Researcher: The target is 4a-hydroxytetrahydrobiopterin dehydratase from Pseudomonadota: MPDDNNPIPHWQRQDLPPMLSRRFEFETYSETRRFLDGVAELAEAAQHYPNLSFGKTYVSVTLDADGKKVGPDLVALAQQIDSLVAGTP

The starting antibody Fv is: VH: EVQLVESGGGLVQPGGSLRLSCAASGFTVSKYFIHWVRQAPGKGLEWVASIQRRYNIRYYADSVKGRFTISADTSKNTAYLQMNSLRAEDTAVYYCARAYDLDSPFSIGVLAYWGQGTLVTVSS VL: DIQMTQSPSSLSASVGDRVTITCRASQDIDDEVAWYQQKPGKAPKLLIYSDTILYSGVPSRFSGSRSGTDFTLTISSLQPEDFATYYCQQHDVDTGITTFGQGTKVEIK

Modeller: Every structure and binding effect discussed here is a computed prediction, not a measurement.

Researcher: The first round swaps H:Tyr55 to Leu, numbering sequentially along each chain, with H: for heavy, L: for light and no prefix for the target. What happens?

Modeller: This CDR-H2 tyrosine hydrogen-bonds to Arg33 and Asp37 and rests against Arg33 and Leu36. The variant is predicted to bind worse than the starting design, which remains our reference. Leucine touches Leu52 instead, H:Asn56 gains a hydrogen bond to Asn51, and H:Arg54 loses its salt bridge to Asp37. The gains apparently fail to cover the lost polar contacts.

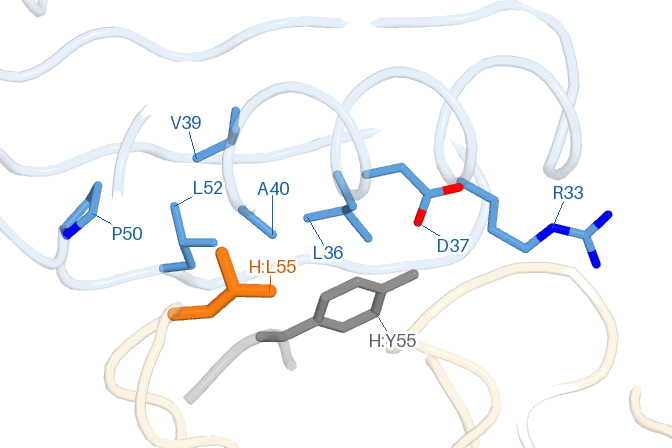
H:Tyr55 to Leu near Arg33, Leu36, Asp37 and Leu52, with the old side chain gray, the new one orange and target residues blue. Each close-up shows one of several predicted models, with close polar atoms joined by dashes; the description keeps to bonds found in a majority of the models.

Researcher: What about H:Lys31 to Arg?

Modeller: The lysine, in CDR-H1, has no stable contact with the target. Predicted binding is about the same. Arginine finds no partner either, which probably explains why.

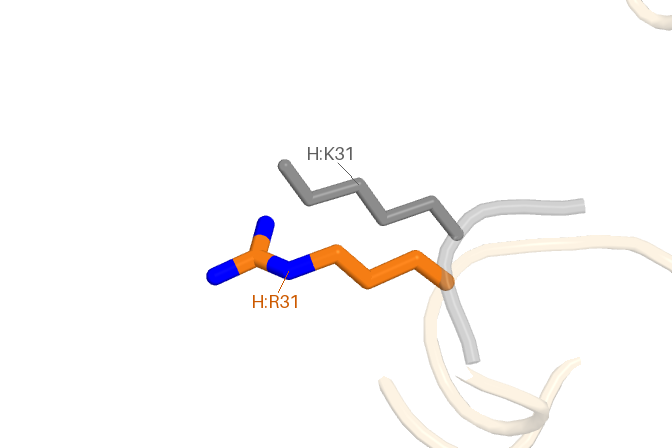
H:Lys31 to Arg, with no target residue close enough to draw.

Researcher: And H:Phe106 to Tyr?

Modeller: This CDR-H3 ring lies against Lys56. The swap leaves predicted binding essentially unchanged. Tyrosine only grazes Lys56, and H:Tyr55 stops packing against Arg33. The added hydroxyl seems to offer nothing here.

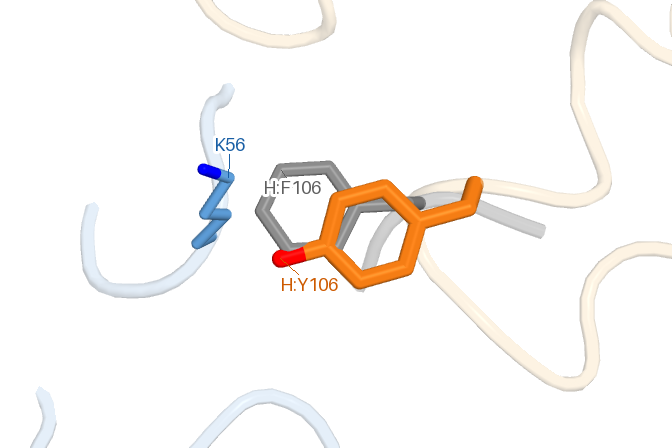
H:Phe106 to Tyr beside Lys56.

Researcher: How does H:Ile108 to Trp fare?

Modeller: The isoleucine, also in CDR-H3, touches Phe54. With tryptophan, the design is predicted to bind worse. The indole keeps Phe54, reaches Arg33 and Tyr29, and hydrogen-bonds to the latter. However, packing is lost between H:Tyr55 and Arg33 and between L:Val93 and Gly55, so its bulk may displace its neighbours.

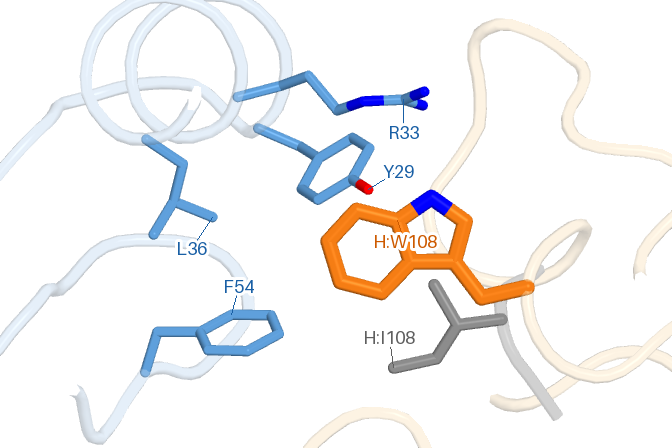
H:Ile108 to Trp among Tyr29, Arg33, Leu36 and Phe54.

Researcher: What does H:Tyr55 to Asn do?

Modeller: It removes the ring that meets Arg33, Leu36 and Asp37. Predicted binding is far worse. No reliable pose emerges, so new contacts cannot be assigned. Asparagine may be too short to replace the tyrosine's hydrogen bonds and packing.

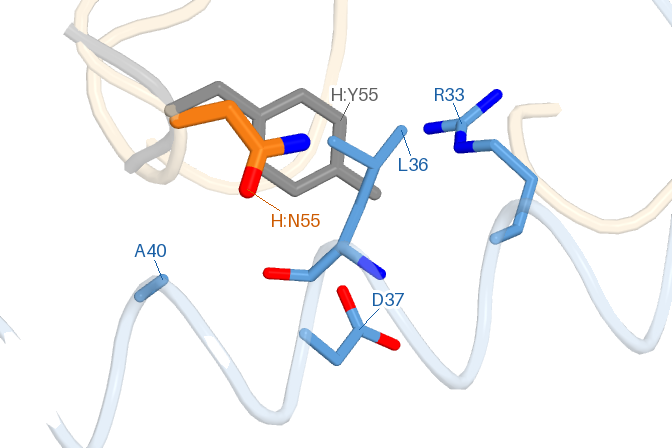
H:Tyr55 to Asn, laid onto the reference pose near Arg33, Leu36, Asp37 and Ala40.

Researcher: What about H:Ile57 to Tyr?

Modeller: This CDR-H2 isoleucine sits against Phe54. The variant is predicted to bind about as well as the reference. Tyrosine keeps that contact, while H:Tyr55 trades packing on Arg33 for Leu52, apparently an even exchange.

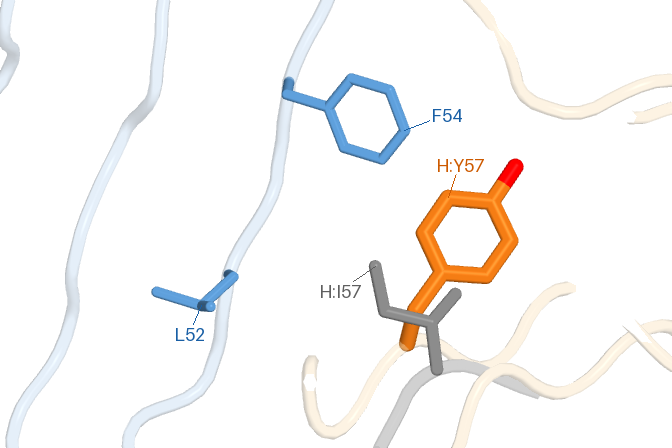
H:Ile57 to Tyr beside Leu52 and Phe54.

Researcher: And H:Tyr55 to Asp?

Modeller: Again the contacts with Arg33, Leu36 and Asp37 are at stake. This design is predicted to bind far worse. Its placement on the target is uncertain, but losing the ring and bringing a negative charge near Asp37 could both contribute.

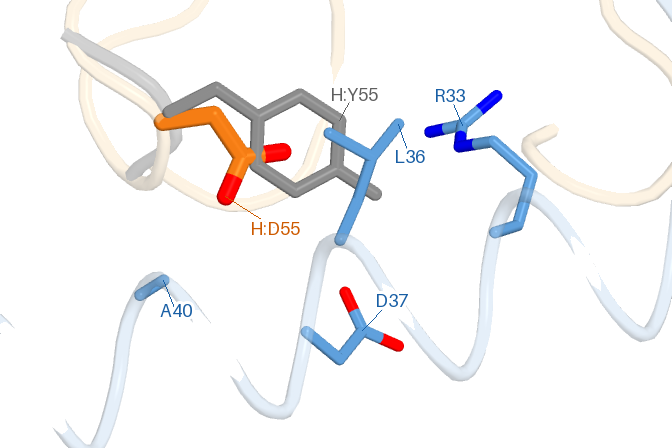
H:Tyr55 to Asp, laid onto the reference pose near Arg33, Leu36, Asp37 and Ala40.

Researcher: In the light chain, what does L:Val93 to Ile do?

Modeller: The valine, in CDR-L3, touches Gly55. The variant is predicted to bind far better and becomes the reference. Isoleucine keeps Gly55 and also reaches Tyr29, Phe54 and Lys56. Its extra carbon probably fills space between the aromatic rings and the target's loop.

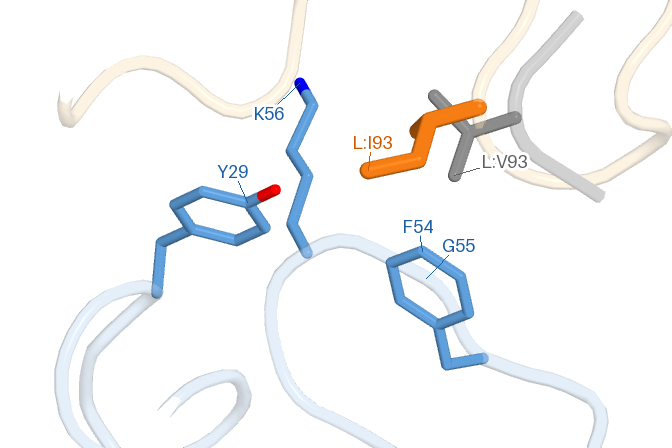
L:Val93 to Ile among Tyr29, Phe54, Gly55 and Lys56.

Researcher: From that reference, how about L:Ile93 to Gln?

Modeller: Isoleucine nestles among Tyr29, Phe54, Gly55 and Lys56. Replacing it makes predicted binding far worse. Glutamine retains only Lys56, suggesting that a flexible, polar side chain suits this largely nonpolar patch poorly.

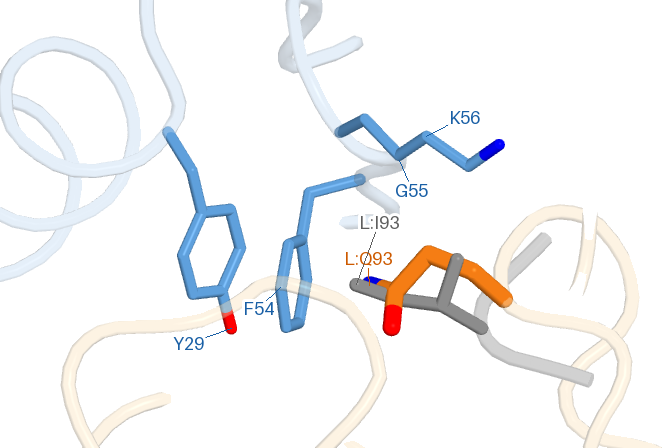
L:Ile93 to Gln among Tyr29, Phe54, Gly55 and Lys56.

Researcher: The next round takes H:Phe106 to Asp. What follows?

Modeller: The ring still leans on Lys56. There is little change in predicted binding. Aspartate makes no lasting contact, and L:Asp30 exchanges its salt bridge with Lys56 for a backbone hydrogen bond. The ring seems dispensable in this pose.

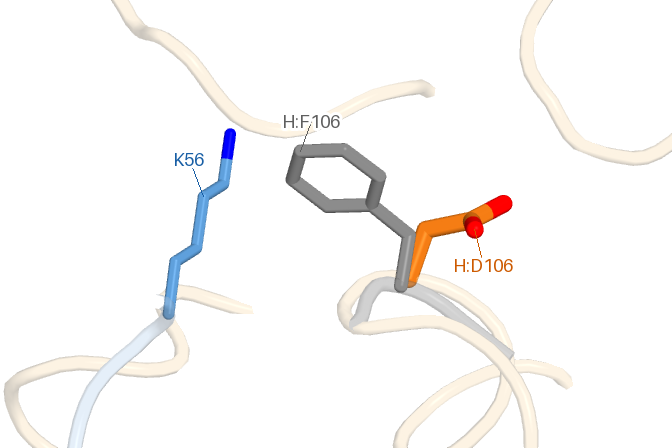
H:Phe106 to Asp beside Lys56.

Researcher: What about H:Asp101 to Ser?

Modeller: In the reference, this CDR-H3 aspartate forms a salt bridge with Arg33. The serine variant is predicted to bind better and becomes the reference, carrying L:Ile93 with it.

Serine has no stable target contact, but the interface is arranged differently. H:Ser104 and H:Ser107 hydrogen-bond to Arg33, H:Phe106 lies against Leu36, Ala40, Leu52 and Phe54, and H:Arg54 pairs with Glu44. Removing the salt bridge may let the binder settle into this arrangement.

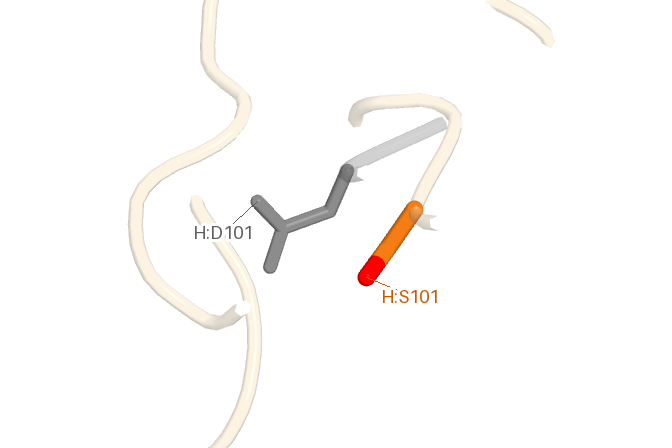
H:Asp101 to Ser, with the old binder laid onto the new pose and no target residue close enough to draw.

Researcher: And H:Ser104 to Asp?

Modeller: That CDR-H3 serine hydrogen-bonds to Arg33. The swap is predicted to make binding far worse. Aspartate fails to pair with Arg33 and merely brushes Tyr29. The pose shifts: H:Arg54 leaves Glu44 and Tyr49, H:Tyr55 moves from Ala43 back to Arg33 and Leu36, and H:Phe33 meets Phe54. The reference arrangement may need a small, neutral hydroxyl here.

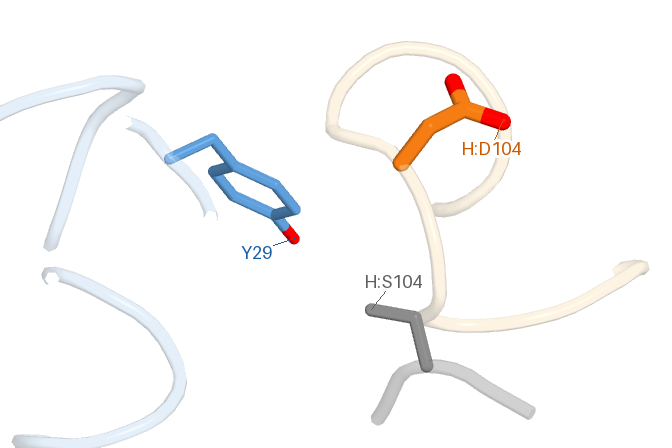
H:Ser104 to Asp near Tyr29, with the old binder laid onto the new pose.

Researcher: How does H:Ile57 to Phe fare?

Modeller: The isoleucine now touches Leu52 as well as Phe54. With phenylalanine, the design is predicted to bind far worse. The ring keeps both and adds Ser53, while H:Pro105 loses Ala40. These contacts hardly explain so large a drop. Tyrosine is tolerated in the starting design, so perhaps the present arrangement leaves less room.

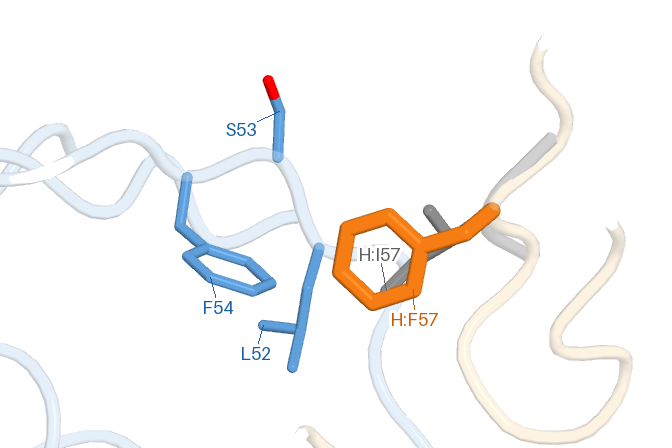
H:Ile57 to Phe beside Leu52, Ser53 and Phe54.

Researcher: What does H:Ser107 to Arg do?

Modeller: This CDR-H3 serine also hydrogen-bonds to Arg33. Predicted binding stays roughly level. Arginine has no consistent target partner, so that hydrogen bond appears expendable.

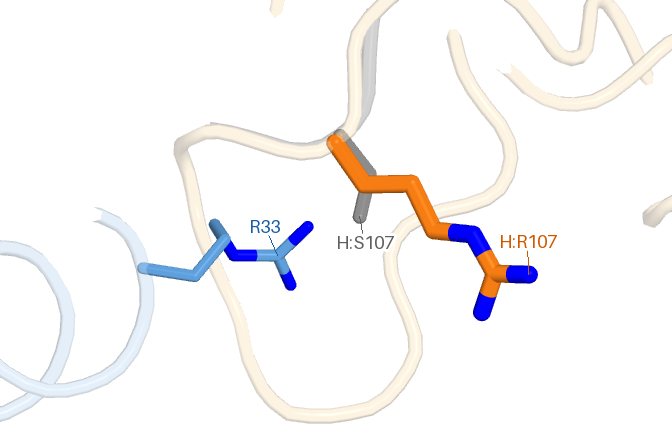
H:Ser107 to Arg near Arg33.

Researcher: What about H:Tyr55 to Trp?

Modeller: The tyrosine now sits among Ala40, Ala43, Tyr49, Pro50 and Leu52, with a backbone-to-backbone hydrogen bond to Leu52. The variant is predicted to bind worse. Tryptophan preserves all of this, but H:Pro105 comes away from Ala40. The larger ring may nudge CDR-H3 off the target's helix.

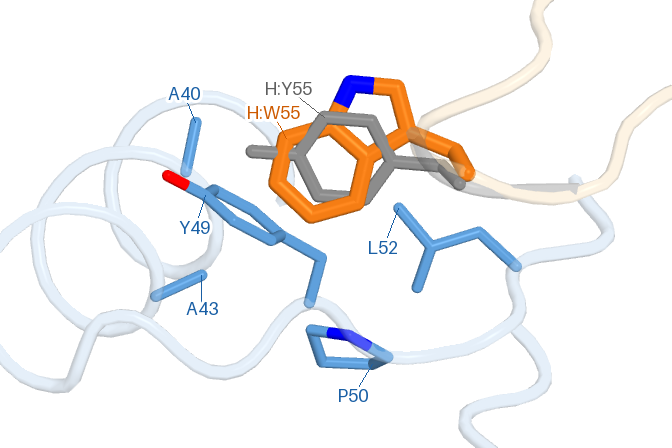
H:Tyr55 to Trp among Ala40, Ala43, Tyr49, Pro50 and Leu52.

Researcher: And H:Asn56 to Tyr?

Modeller: This CDR-H2 asparagine touches Asn51 and hydrogen-bonds to it. Binding comes out far worse in the prediction. Tyrosine lies against Tyr49 instead, and the pose moves. H:Arg54 abandons Glu44 and Tyr49 for Asp37, H:Tyr55 loses Ala43, and H:Phe33 picks up Phe54. The pairing of the amides probably helps hold the loop in place.

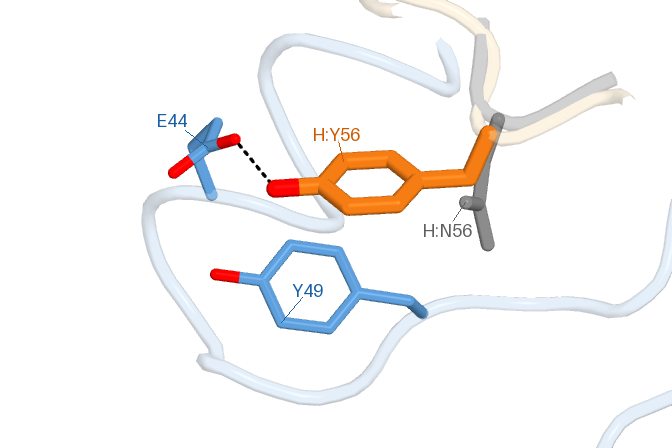
H:Asn56 to Tyr near Glu44 and Tyr49, with the old binder laid onto the new pose.

Researcher: What happens with H:Ile57 to Val?

Modeller: The swap trims a carbon from the side chain resting on Leu52 and Phe54. The design is predicted to bind far worse. Valine touches both, yet the pose shifts: H:Arg54 trades Glu44 and Tyr49 for Asp37 and Ala40, H:Tyr55 loses Ala43, and H:Phe33 gains Phe54. Together with the phenylalanine result, this suggests a narrow size preference in the reference arrangement.

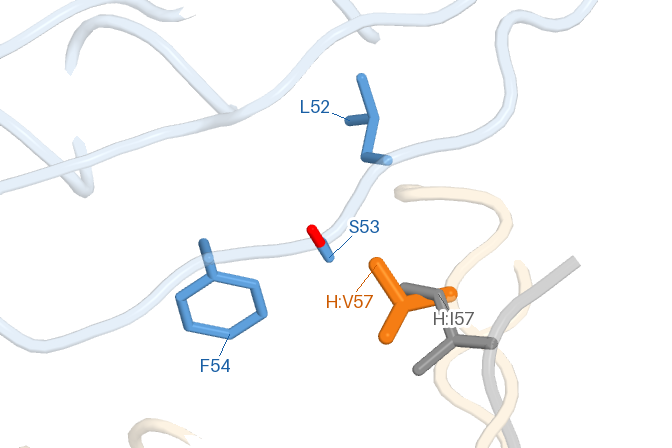
H:Ile57 to Val beside Leu52, Ser53 and Phe54.

Researcher: Which design comes out best overall?

Modeller: The one carrying L:Val93 to Ile and H:Asp101 to Ser. It has a confidently modelled interface and is predicted to bind far better than the start.

Its sequence is: VH: EVQLVESGGGLVQPGGSLRLSCAASGFTVSKYFIHWVRQAPGKGLEWVASIQRRYNIRYYADSVKGRFTISADTSKNTAYLQMNSLRAEDTAVYYCARAYSLDSPFSIGVLAYWGQGTLVTVSS VL: DIQMTQSPSSLSASVGDRVTITCRASQDIDDEVAWYQQKPGKAPKLLIYSDTILYSGVPSRFSGSRSGTDFTLTISSLQPEDFATYYCQQHDIDTGITTFGQGTKVEIK

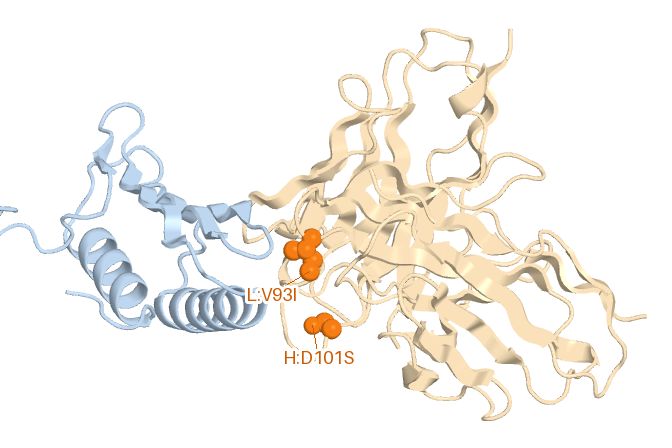
The whole final complex, with the target pale blue, the binder pale orange and the side chains that differ from the start as orange spheres.

Researcher: So what does this target want from a binder?

Modeller: The predictions favor closely fitted nonpolar side chains around Leu52 and Phe54. Isoleucine suits L:93, where it spans Tyr29, Phe54, Gly55 and Lys56, and H:57, where it rests on the target's strand. Tyrosine is preferred at H:55, between the helix and Leu52, over every replacement tried.

They also favor small, neutral polar residues: H:Asn56 facing Asn51, H:Ser104 facing Arg33, and serine over aspartate at H:101. Salt bridges join H:Arg54 to Glu44, and L:Asp30 and L:Asp31 to Lys56, though no swap tests them directly. H:Phe106 joins the nonpolar contacts in the final pose, so its earlier tolerance may not carry over, while H:107 accepts arginine.

The swaps to avoid, by these predictions, are glutamine at L:93, aspartate at H:104, extra bulk at H:55, H:56 or H:108, and a larger or smaller side chain at H:57 in the final arrangement. A residue's added contacts can come at its neighbours' expense, so the fit of the whole interface is the better guide.